Changes to an antibody Fv against ribonuclease VapC

The target is the bacterial ribonuclease VapC: MSFVLDTDHCVAVLRGRLDVNRFVEPGAMLYITAITVSELIYGAHKSDRPEVHMAAIDELLAAVVVLPFDTSAARQTGQLKDGLRRAGLLPGEADLQIAGIVLSYGHTLVTHNRRHFERVPGLELVDWL

The starting Fv, numbered sequentially along each chain: VH: EVQLVESGGGLVQPGGSLRLSCAASGFDIVDSFMSWVRQAPGKGLEWVSVILKDGDTKYADSVKGRFTISRHNSKNTLYLQMNSLRAEDTAVYYCARPRLRGAVWGQGTTVTVSS VL: DIVMTQSPSFLSASVGDRVTITCRASQGVHKMFFAWYQQKPGKAPKLLIYAASKLESGVPSRFSGSGSGTEFTLTISSLQPEDFATYYCQQSNLGSPWTFGQGTKLEIK

Predicted structure:
């Protein structure tokens, strides 16, 4: 089973507030999305100490695999967007793209924002926070 | 370059107290996790304590209630206050900076607890 | 508590040998939190490998690491005189207690 950490879980790891070993089976793969990388970088640049936060993010990136927003993810995102818009449940663009990536790989999304993702059909969710 | 320099080690009698210092350079201690790790003569490495970025602290069971980790952010210095010292506390004490890319270590300072 | 057990505890080898050191954890450890250290007498531990398989800057390519879950391996492909030391495995999270293996002393045969 493979897990994709969203932004809030990445921040928790970087702050020492999440012990991933409590949740990950031996041999499980751990991923983040390119969208989460963008969000982490934005947060670092917005902060009062960008260089400190950038260094921590770079260490995380060296330890995990980043999933791209490729054509398969884009197709998933487009289909998902129309369905959720018609239902009045459209999340923010970043969350929609994260969902599209995770669906295209068939992985499990790890998020504390269950409300944002629970309406996405076929998306497996867990919350480690 | 990141550097950690420990000081304050020495000879002390059982029941005594000692305060170790770790001067940090090349980064701001307030932005970091900081740890103490010790090594008894001829033995392996033993984690002692950590202080988190927000100031929360954790201790090994062997030192709880006797040791206190703290820091002085403007001096960029980490401390370990050691009270009620025992012979088994004899060790080289290392200051360490935890990172996902593995830890950065100081050179160590020696504490000897004997009569 | 995670217990890390290294095997062997002592290893006698000659320059040029290929050596392998194994570290077993009592429960699963994600590779991003797994590291190998080298320690020479009178010196602080030196990071060799982080994230189970990534070489620290300045570490010779004869060192390699592998593994995941509960079993991790350090390999030295062709032993050099400066490699005689004690090796430690470590698991850590940034804000949690660290755990070290008991060490593997590598000596000249």
């Amino acid at each position: 089973m493979s897990f994709v950490l969203d932004t809030d879980h990445c921040v928790a790891v970087l702050r020492g507030r999440l012990d991933v070993n409590r949740f990950v089976e031996p041999g499980a793969m751990l991923y983040i999305t390119a969208i989460t990388v963008s969000e982490l970088i934005y947060g670092a640049h917005k902060s009062d100490r960008p260089e400190v936060h950038m260094a921590a993010i770079d260490e995380l990136l060296a330890a995990v695999v980043v999933l791209p927003f490729d054509t398969s993810a884009a197709r998933q995102t487009g289909q998902l967007k129309d369905g959720l818009r018609r239902a009045g449940l459209l999340p923010g663009e970043a969350d929609l793209q994260i969902a599209g990536i995770v669906l295209s790989y068939g992985h499990t999304l790890v998020t504390h924002n269950r409300r944002h993702f629970e309406r996405v059909p076929g998306l497996e969710l867990v919350d480690w926070l | 370059e990141v550097q950690l320099v420990e000081s304050g080690g020495g000879l002390v009698q059982p029941g005594g107290s000692l305060r170790l210092s770790c001067a940090a350079s090349g980064f701001d201690i307030v932005d970091s996790f900081m740890s103490w790790v010790r090594q008894a003569p001829g033995k392996g490495l033993e984690w002692v304590s950590v202080i988190l970025k927000d100031g929360d602290t954790k201790y090994a069971d062997s030192v709880k209630g006797r040791f206190t980790i703290s820091r002085h952010n403007s001096k960029n210095t980490l401390y370990l206050q050691m009270n009620s010292l025992r012979a088994e506390d004899t060790a080289v004490y290392y200051c360490a900076r935890p990172r996902l890319r593995g830890a950065v270590w100081g050179q160590g300072t020696t504490v000897t607890v004997s009569s | 508590d995670i217990v890390m057990t290294q095997s062997p505890s002592f290893l006698s080898a000659s320059v040029g040998d290929r050596v392998t050191i194994t570290c077993r954890a009592s429960q699963g450890v994600h590779k991003m939190f797994f590291a190998w250290y080298q320690q020479k007498p009178g010196k602080a531990p030196k990071l060799l490998i982080y994230a189970a398989s990534k070489l620290e800057s300045g570490v010779p390519s004869r060192f390699s690491g592998s593994g995941s879950g509960t079993e991790f391996t350090l390999t030295i492909s062709s032993l050099q005189p400066e490699d005689f030391a004690t090796y430690y495995c470590q698991q850590s999270n940034l804000g949690s207690p660290w755990t070290f293996g008991q060490g593997t002393k590598l000596e000249i045969k």

All structures and binding outcomes described here are computed predictions, and none has been measured.

1. Phenylalanine in place of heavy Leu52, with lysine in place of heavy Arg99, is predicted to be strongly deleterious. In the starting design, which serves as the template, Leu52 grazes target Gly16 and Arg17, while Arg99 lies against target Glu59 in a salt bridge. A ring may crowd the first site, and lysine keeps the charge but lacks arginine's broad hydrogen-bonding group. Both explanations are tentative because the mutant cannot be placed confidently on VapC.

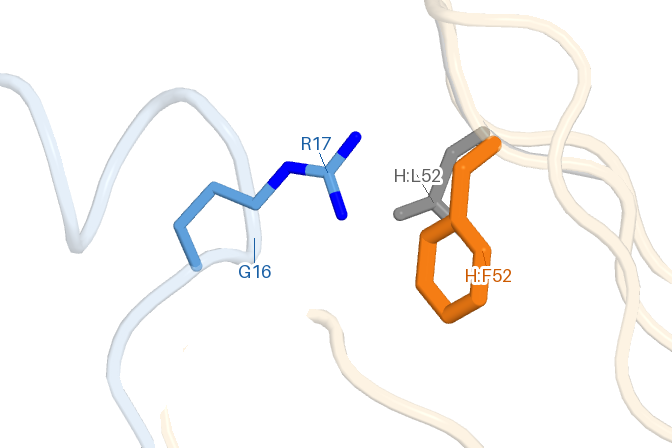
Phenylalanine in place of heavy Leu52, overlaid on the template's pose near target Gly16 and Arg17, with the old side chain gray, the new orange and the target blue. Throughout, dashed lines are the polar contacts of just the one model drawn; the text counts only contacts that most of the models share.

2. With tyrosine in place of heavy Arg99 and isoleucine in place of light Met32, the Fv is predicted to bind far more weakly. Tyrosine cannot form the salt bridge to target Glu59, and branched isoleucine may fit less easily than flexible methionine against target Ala63 and Val64. No reliable complex emerges to distinguish these possibilities.

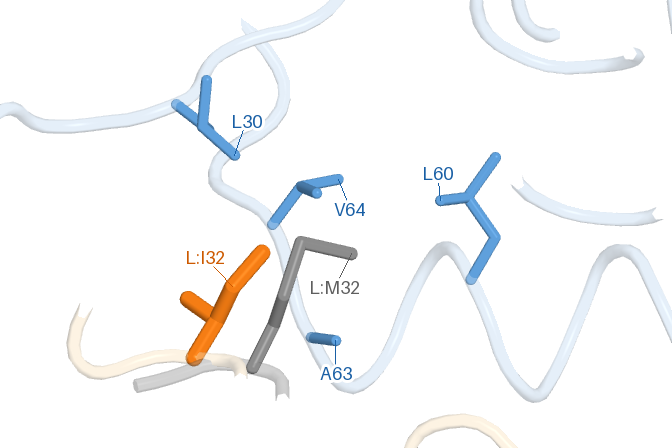
Isoleucine in place of light Met32, with target Leu30, Leu60, Ala63 and Val64.

3. Threonine in place of heavy Asp54, methionine in place of light Leu94 and aspartate in place of light Gly95 are together predicted to be highly deleterious. The template pairs Asp54 with target Arg17, rests Leu94 on target Leu14 and brings Gly95 close to target Gly16. The mutant's position is uncertain, but the lost charge pair or a disturbed hydrophobic fit could be responsible.

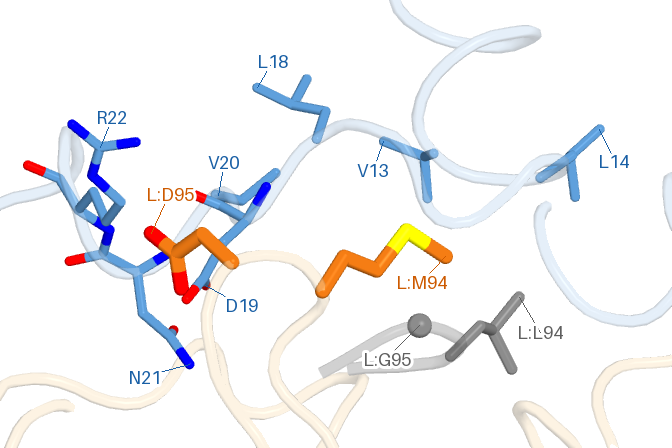
Methionine and aspartate in place of light Leu94 and Gly95, overlaid on the template's pose near target Leu14, Leu18 and Asp19.

4. A mutant with proline in place of heavy Asp56, leucine in place of light Phe33 and arginine in place of light Ser96 is predicted to bind much worse, with no dependable orientation. It gives up the Asp56 salt bridge to target Arg17 and the ring that covers target Val20. Ser96 only skims target Asp19, and a complementary charge there apparently fails to compensate.

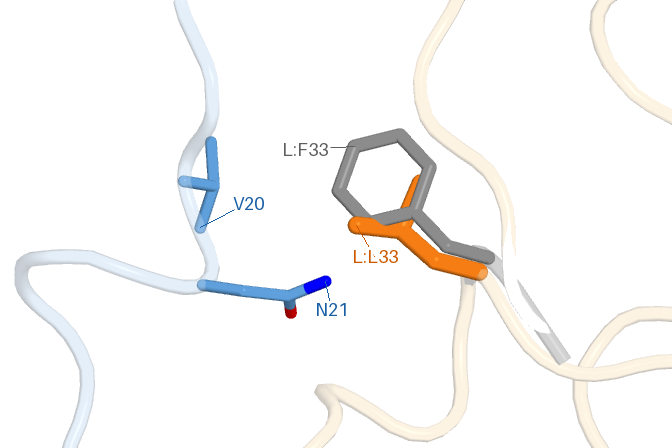
Leucine in place of light Phe33, overlaid on the template's pose beside target Val20 and Asn21.

5. Predicted binding is far weaker with threonine in place of heavy Arg101 and proline in place of light Gly95. Threonine may be too short to lie against target Glu59 as arginine does, and proline may distort the light-chain loop beside target Gly16. The new contacts cannot be assigned reliably.

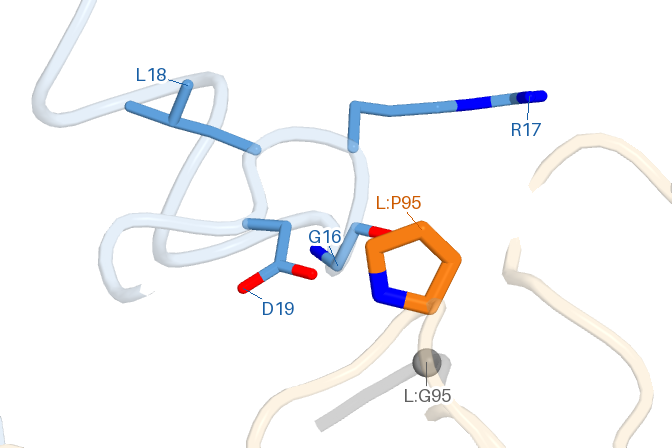
Proline in place of light Gly95, with target Gly16 through Asp19.

6. Glutamate in place of both heavy Asp54 and heavy Asp56, with serine in place of light Gly95, is predicted to be severely deleterious and yields no convincing complex. Both aspartates form salt bridges with target Arg17 in the template. Since charge is conserved, the longer acids may be poorly positioned, or the loop near target Gly16 may need glycine. Every mutant replacing Gly95 fares badly, though always alongside other changes.

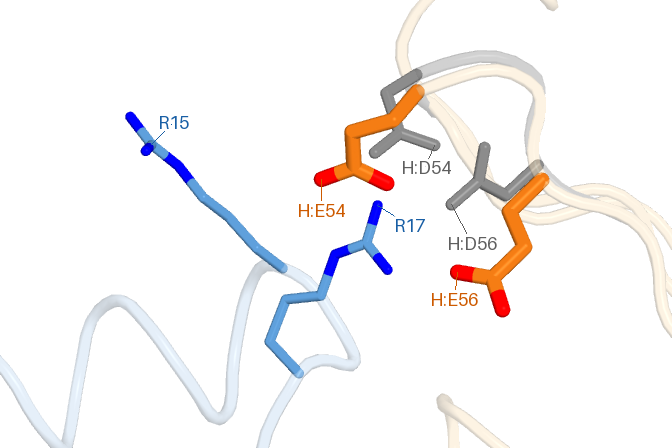
Glutamates in place of heavy Asp54 and Asp56, overlaid on the template's pose near target Arg15 and Arg17.

7. With asparagine in place of both light Lys31 and light Lys54, the Fv is predicted to bind worse. Lys31 has no consistent target partner, and Lys54 only brushes target Ala62. These sparse contacts do not explain the loss, and the mutant's placement is unresolved.

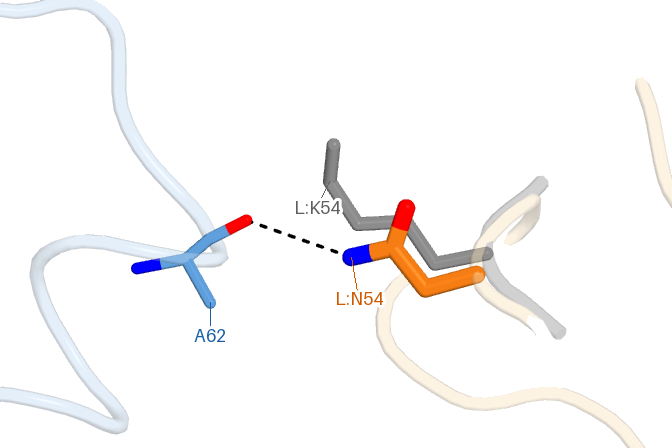
Asparagine in place of light Lys54, with target Ala62.

8. Serine in place of heavy Phe33 and histidine in place of light Val29 give much weaker predicted binding. Phe33 rests on target Arg15 and Gly16, whereas Val29 hardly reaches target Asn21. Losing the ring's broad surface is a plausible cause, although histidine could also disturb its own loop. The bound arrangement is too uncertain to say.

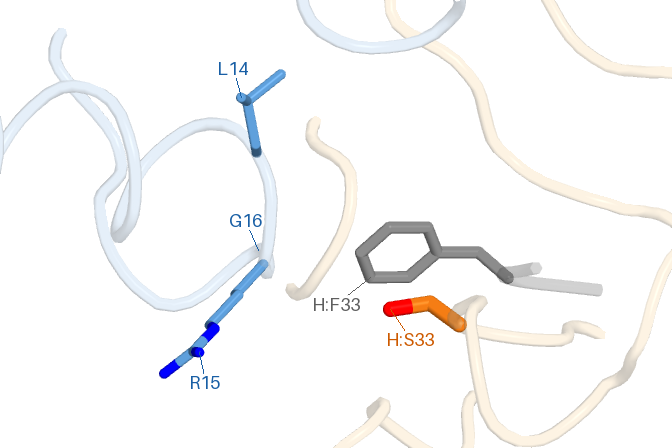
Serine in place of heavy Phe33, with target Leu14, Arg15 and Gly16.

9. Threonine in place of heavy Asp28, with tryptophan in place of light Tyr50, is predicted to be beneficial. Heavy position 28 stays at the fringe of target Arg49. At light framework position 50, tyrosine's glancing contact with target Ala62 becomes close packing, suggesting that the larger indole fills a gap. Elsewhere, packing is lost between heavy Arg99 and target Glu59, and between light Met32 and target Ala63. This mutant becomes the template.

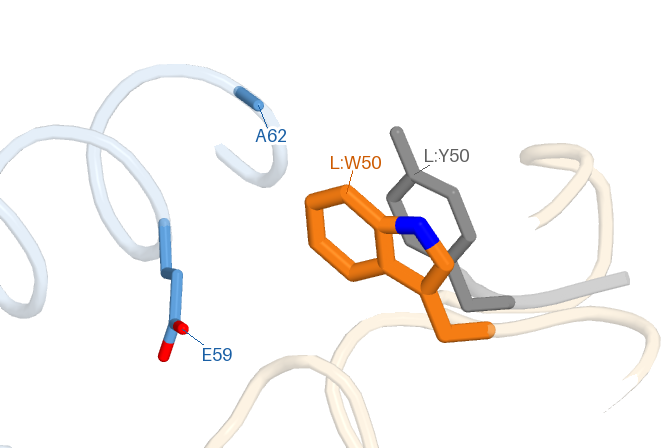
Tryptophan in place of light Tyr50, with target Glu59 and Ala62.

10. A heavy chain with glutamate in place of Lys53, arginine in place of Asp56 and glutamine in place of Arg101 is predicted to make the Fv bind far worse. In the template, Lys53 grazes target Leu14, Asp56 pairs with target Arg17 and Arg101 leans on target Glu59. No trustworthy complex results, but arginine at 56 could repel Arg17, and glutamine removes a positive charge beside Glu59.

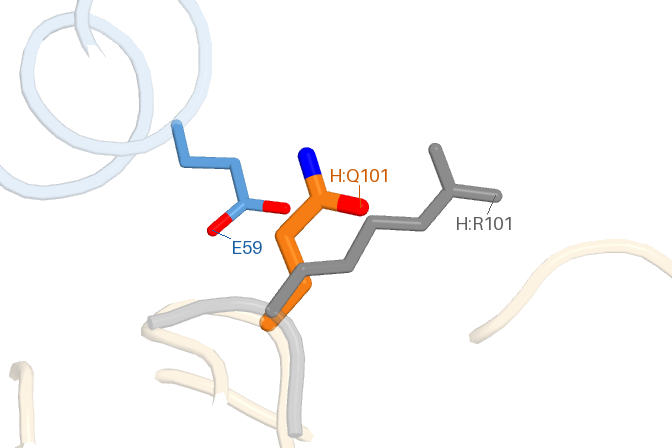
Glutamine in place of heavy Arg101, with target Glu59.

11. With isoleucine in place of heavy Phe33, aspartate in place of heavy Lys53 and alanine in place of light Val29, the Fv is predicted to bind more tightly. Asp53 forms salt bridges with target Arg15 and Arg17 where lysine offered a like charge, which plausibly contributes to the gain. Ile33 keeps the packing against Arg15 but not target Gly16, and Ala29 remains marginal to target Asn21. Heavy Leu100 gains packing with target Leu14 and light Met32 regains target Ala63, while heavy Asp31 loses target Val52. All three changes enter the template.

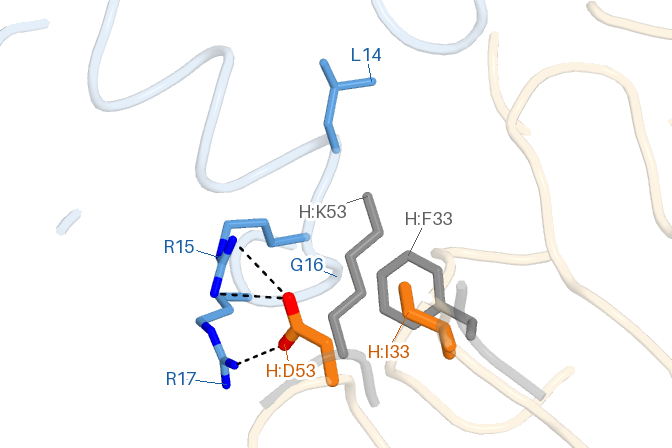
Isoleucine and aspartate in place of heavy Phe33 and Lys53, with target Leu14 through Arg17.

12. Glycine in place of heavy Asp31, with asparagine in place of light Ser96, is predicted to be neutral. The salt bridge from Asp31 to target Arg49 disappears, while Asn96 brushes target Gly16 and Arg22 as well as Asp19. Either that bridge contributes little or the faint new contacts offset its loss. The template is unchanged.

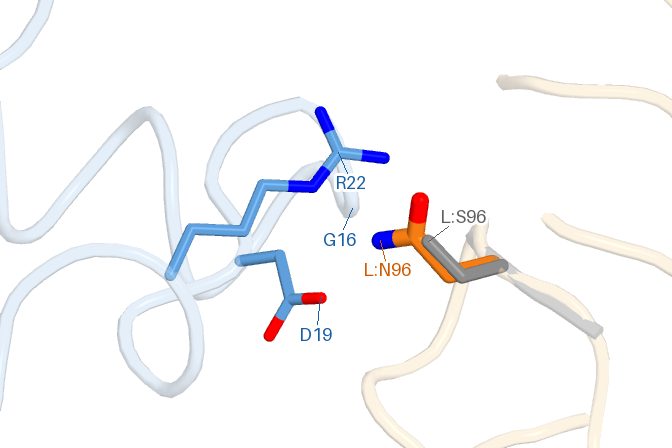
Asparagine in place of light Ser96, with target Gly16, Asp19 and Arg22.

13. Arginine in place of heavy Pro98 and serine in place of light Asn93 give a mutant predicted to bind better. Neither residue at heavy 98 touches the target consistently. Ser93 still sits against target Asp19 but lacks asparagine's hydrogen bonds to it and to the target Leu18 backbone. The contacts do not explain the gain, which might reflect loop shape. Both changes are carried forward.

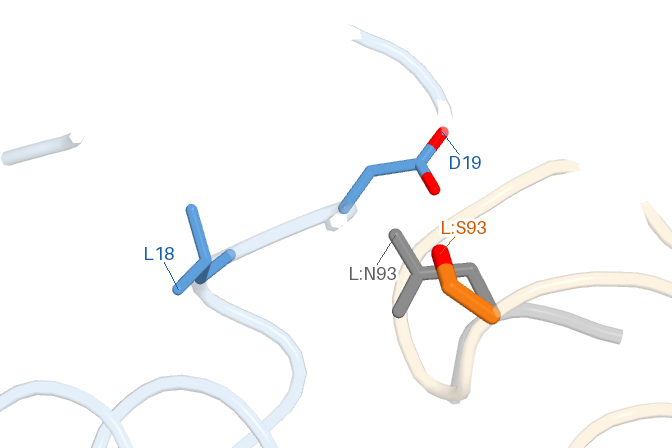
Serine in place of light Asn93, with target Leu18 and Asp19.

14. Valine in place of heavy Ile33, with tyrosine in place of light Ser96, is predicted to be strongly deleterious. Valine, one carbon smaller, scarcely reaches target Arg15, and tyrosine loses serine's slight contact with target Asp19. Light Leu94 also loses its packing with target Leu14, and light Ser93 trades packing for a hydrogen bond to Asp19. These losses apparently outweigh a new salt bridge from heavy Arg101 to target Glu59.

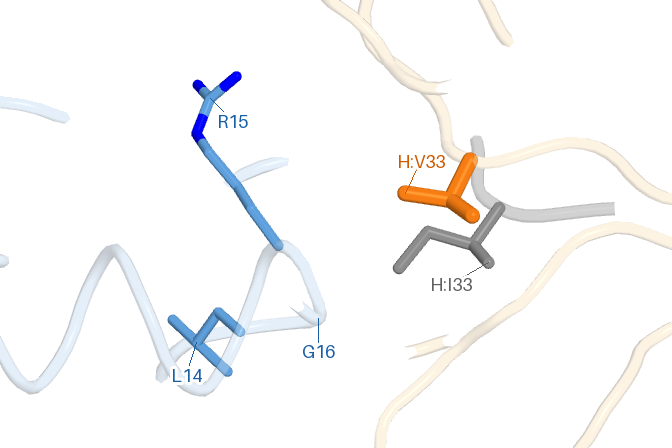
Valine in place of heavy Ile33, with target Leu14, Arg15 and Gly16.

15. Tyrosine in place of light Trp50 and asparagine in place of light Ser93 restore two starting residues, and the mutant is predicted to bind far more weakly. Tryptophan lies against target Glu59 and Ala62, whereas tyrosine only grazes Ala62, and light Lys54 loses its hydrogen bond to the Ala62 backbone. Position 93 stays against target Asp19. The contacts therefore point toward position 50, though neither change is tested alone.

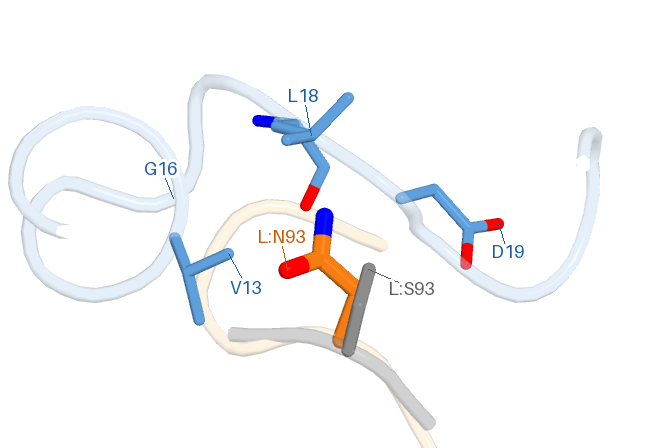
Asparagine in place of light Ser93, with target Val13, Gly16, Leu18 and Asp19.

16. With asparagine in place of heavy Leu52, tyrosine in place of light Phe33 and asparagine in place of light Lys54, predicted binding is much worse. Asn52 loses faint contacts with target Arg15 and Gly16. Tyr33 gains hydrogen bonds to the target Leu18 and Val20 backbones, but its packing shifts from target Val13 and Val20 to Val20 and Asn21. Asn54 keeps the hydrogen bond to target Ala62 without the packing, and light Leu94 loses its fit against target Leu14. The added polar contacts seem a poor exchange for the lost hydrophobic ones.

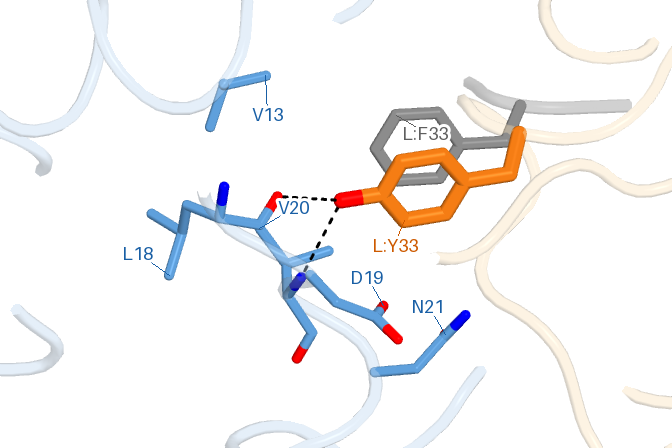
Tyrosine in place of light Phe33, with target Val13, Leu18, Val20 and Asn21.

The best design overall is mutant 13: VH: EVQLVESGGGLVQPGGSLRLSCAASGFTIVDSIMSWVRQAPGKGLEWVSVILDDGDTKYADSVKGRFTISRHNSKNTLYLQMNSLRAEDTAVYYCARRRLRGAVWGQGTTVTVSS VL: DIVMTQSPSFLSASVGDRVTITCRASQGAHKMFFAWYQQKPGKAPKLLIWAASKLESGVPSRFSGSGSGTEFTLTISSLQPEDFATYYCQQSSLGSPWTFGQGTKLEIK

It differs from the start at heavy Thr28, Ile33, Asp53 and Arg98 and light Ala29, Trp50 and Ser93. It is predicted to bind far better than the starting Fv, with moderate confidence in the modelled interface.

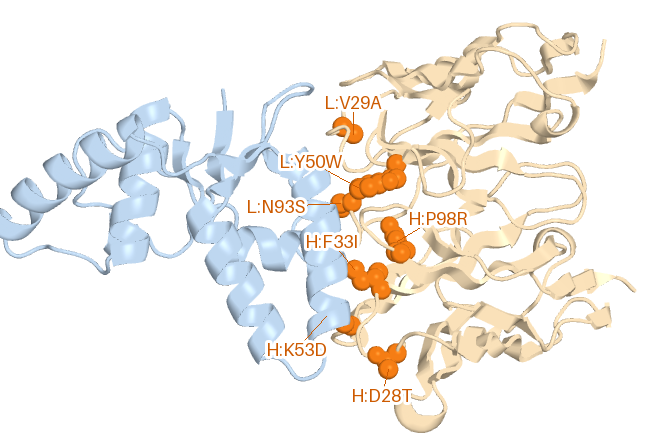
The final complex, with VapC pale blue, the Fv pale orange and side chains that differ from the start as orange spheres.

Against VapC, the predictions favor short acids at heavy 53 and 54 facing target Arg17, and a substantial hydrophobic side chain, such as isoleucine, at heavy 33 against target Arg15. They also favor nonpolar cover: heavy Leu100 and light Leu94 on target Leu14, light Phe33 on target Val13 and Val20, and light Met32 on target Ala63. The target helix bearing Glu59 and Ala62 suits a large aromatic at light 50, supported by backbone hydrogen bonds involving heavy Leu100, heavy Arg101 and light Lys54. Light His30 and Ser93 supply polar side chains near target Asn21 and Asp19. Although every mutant combines changes, the predictions argue against positive charge facing Arg17, small residues at heavy 33, replacing light Gly95, and trading hydrophobic packing for extra polar bonds.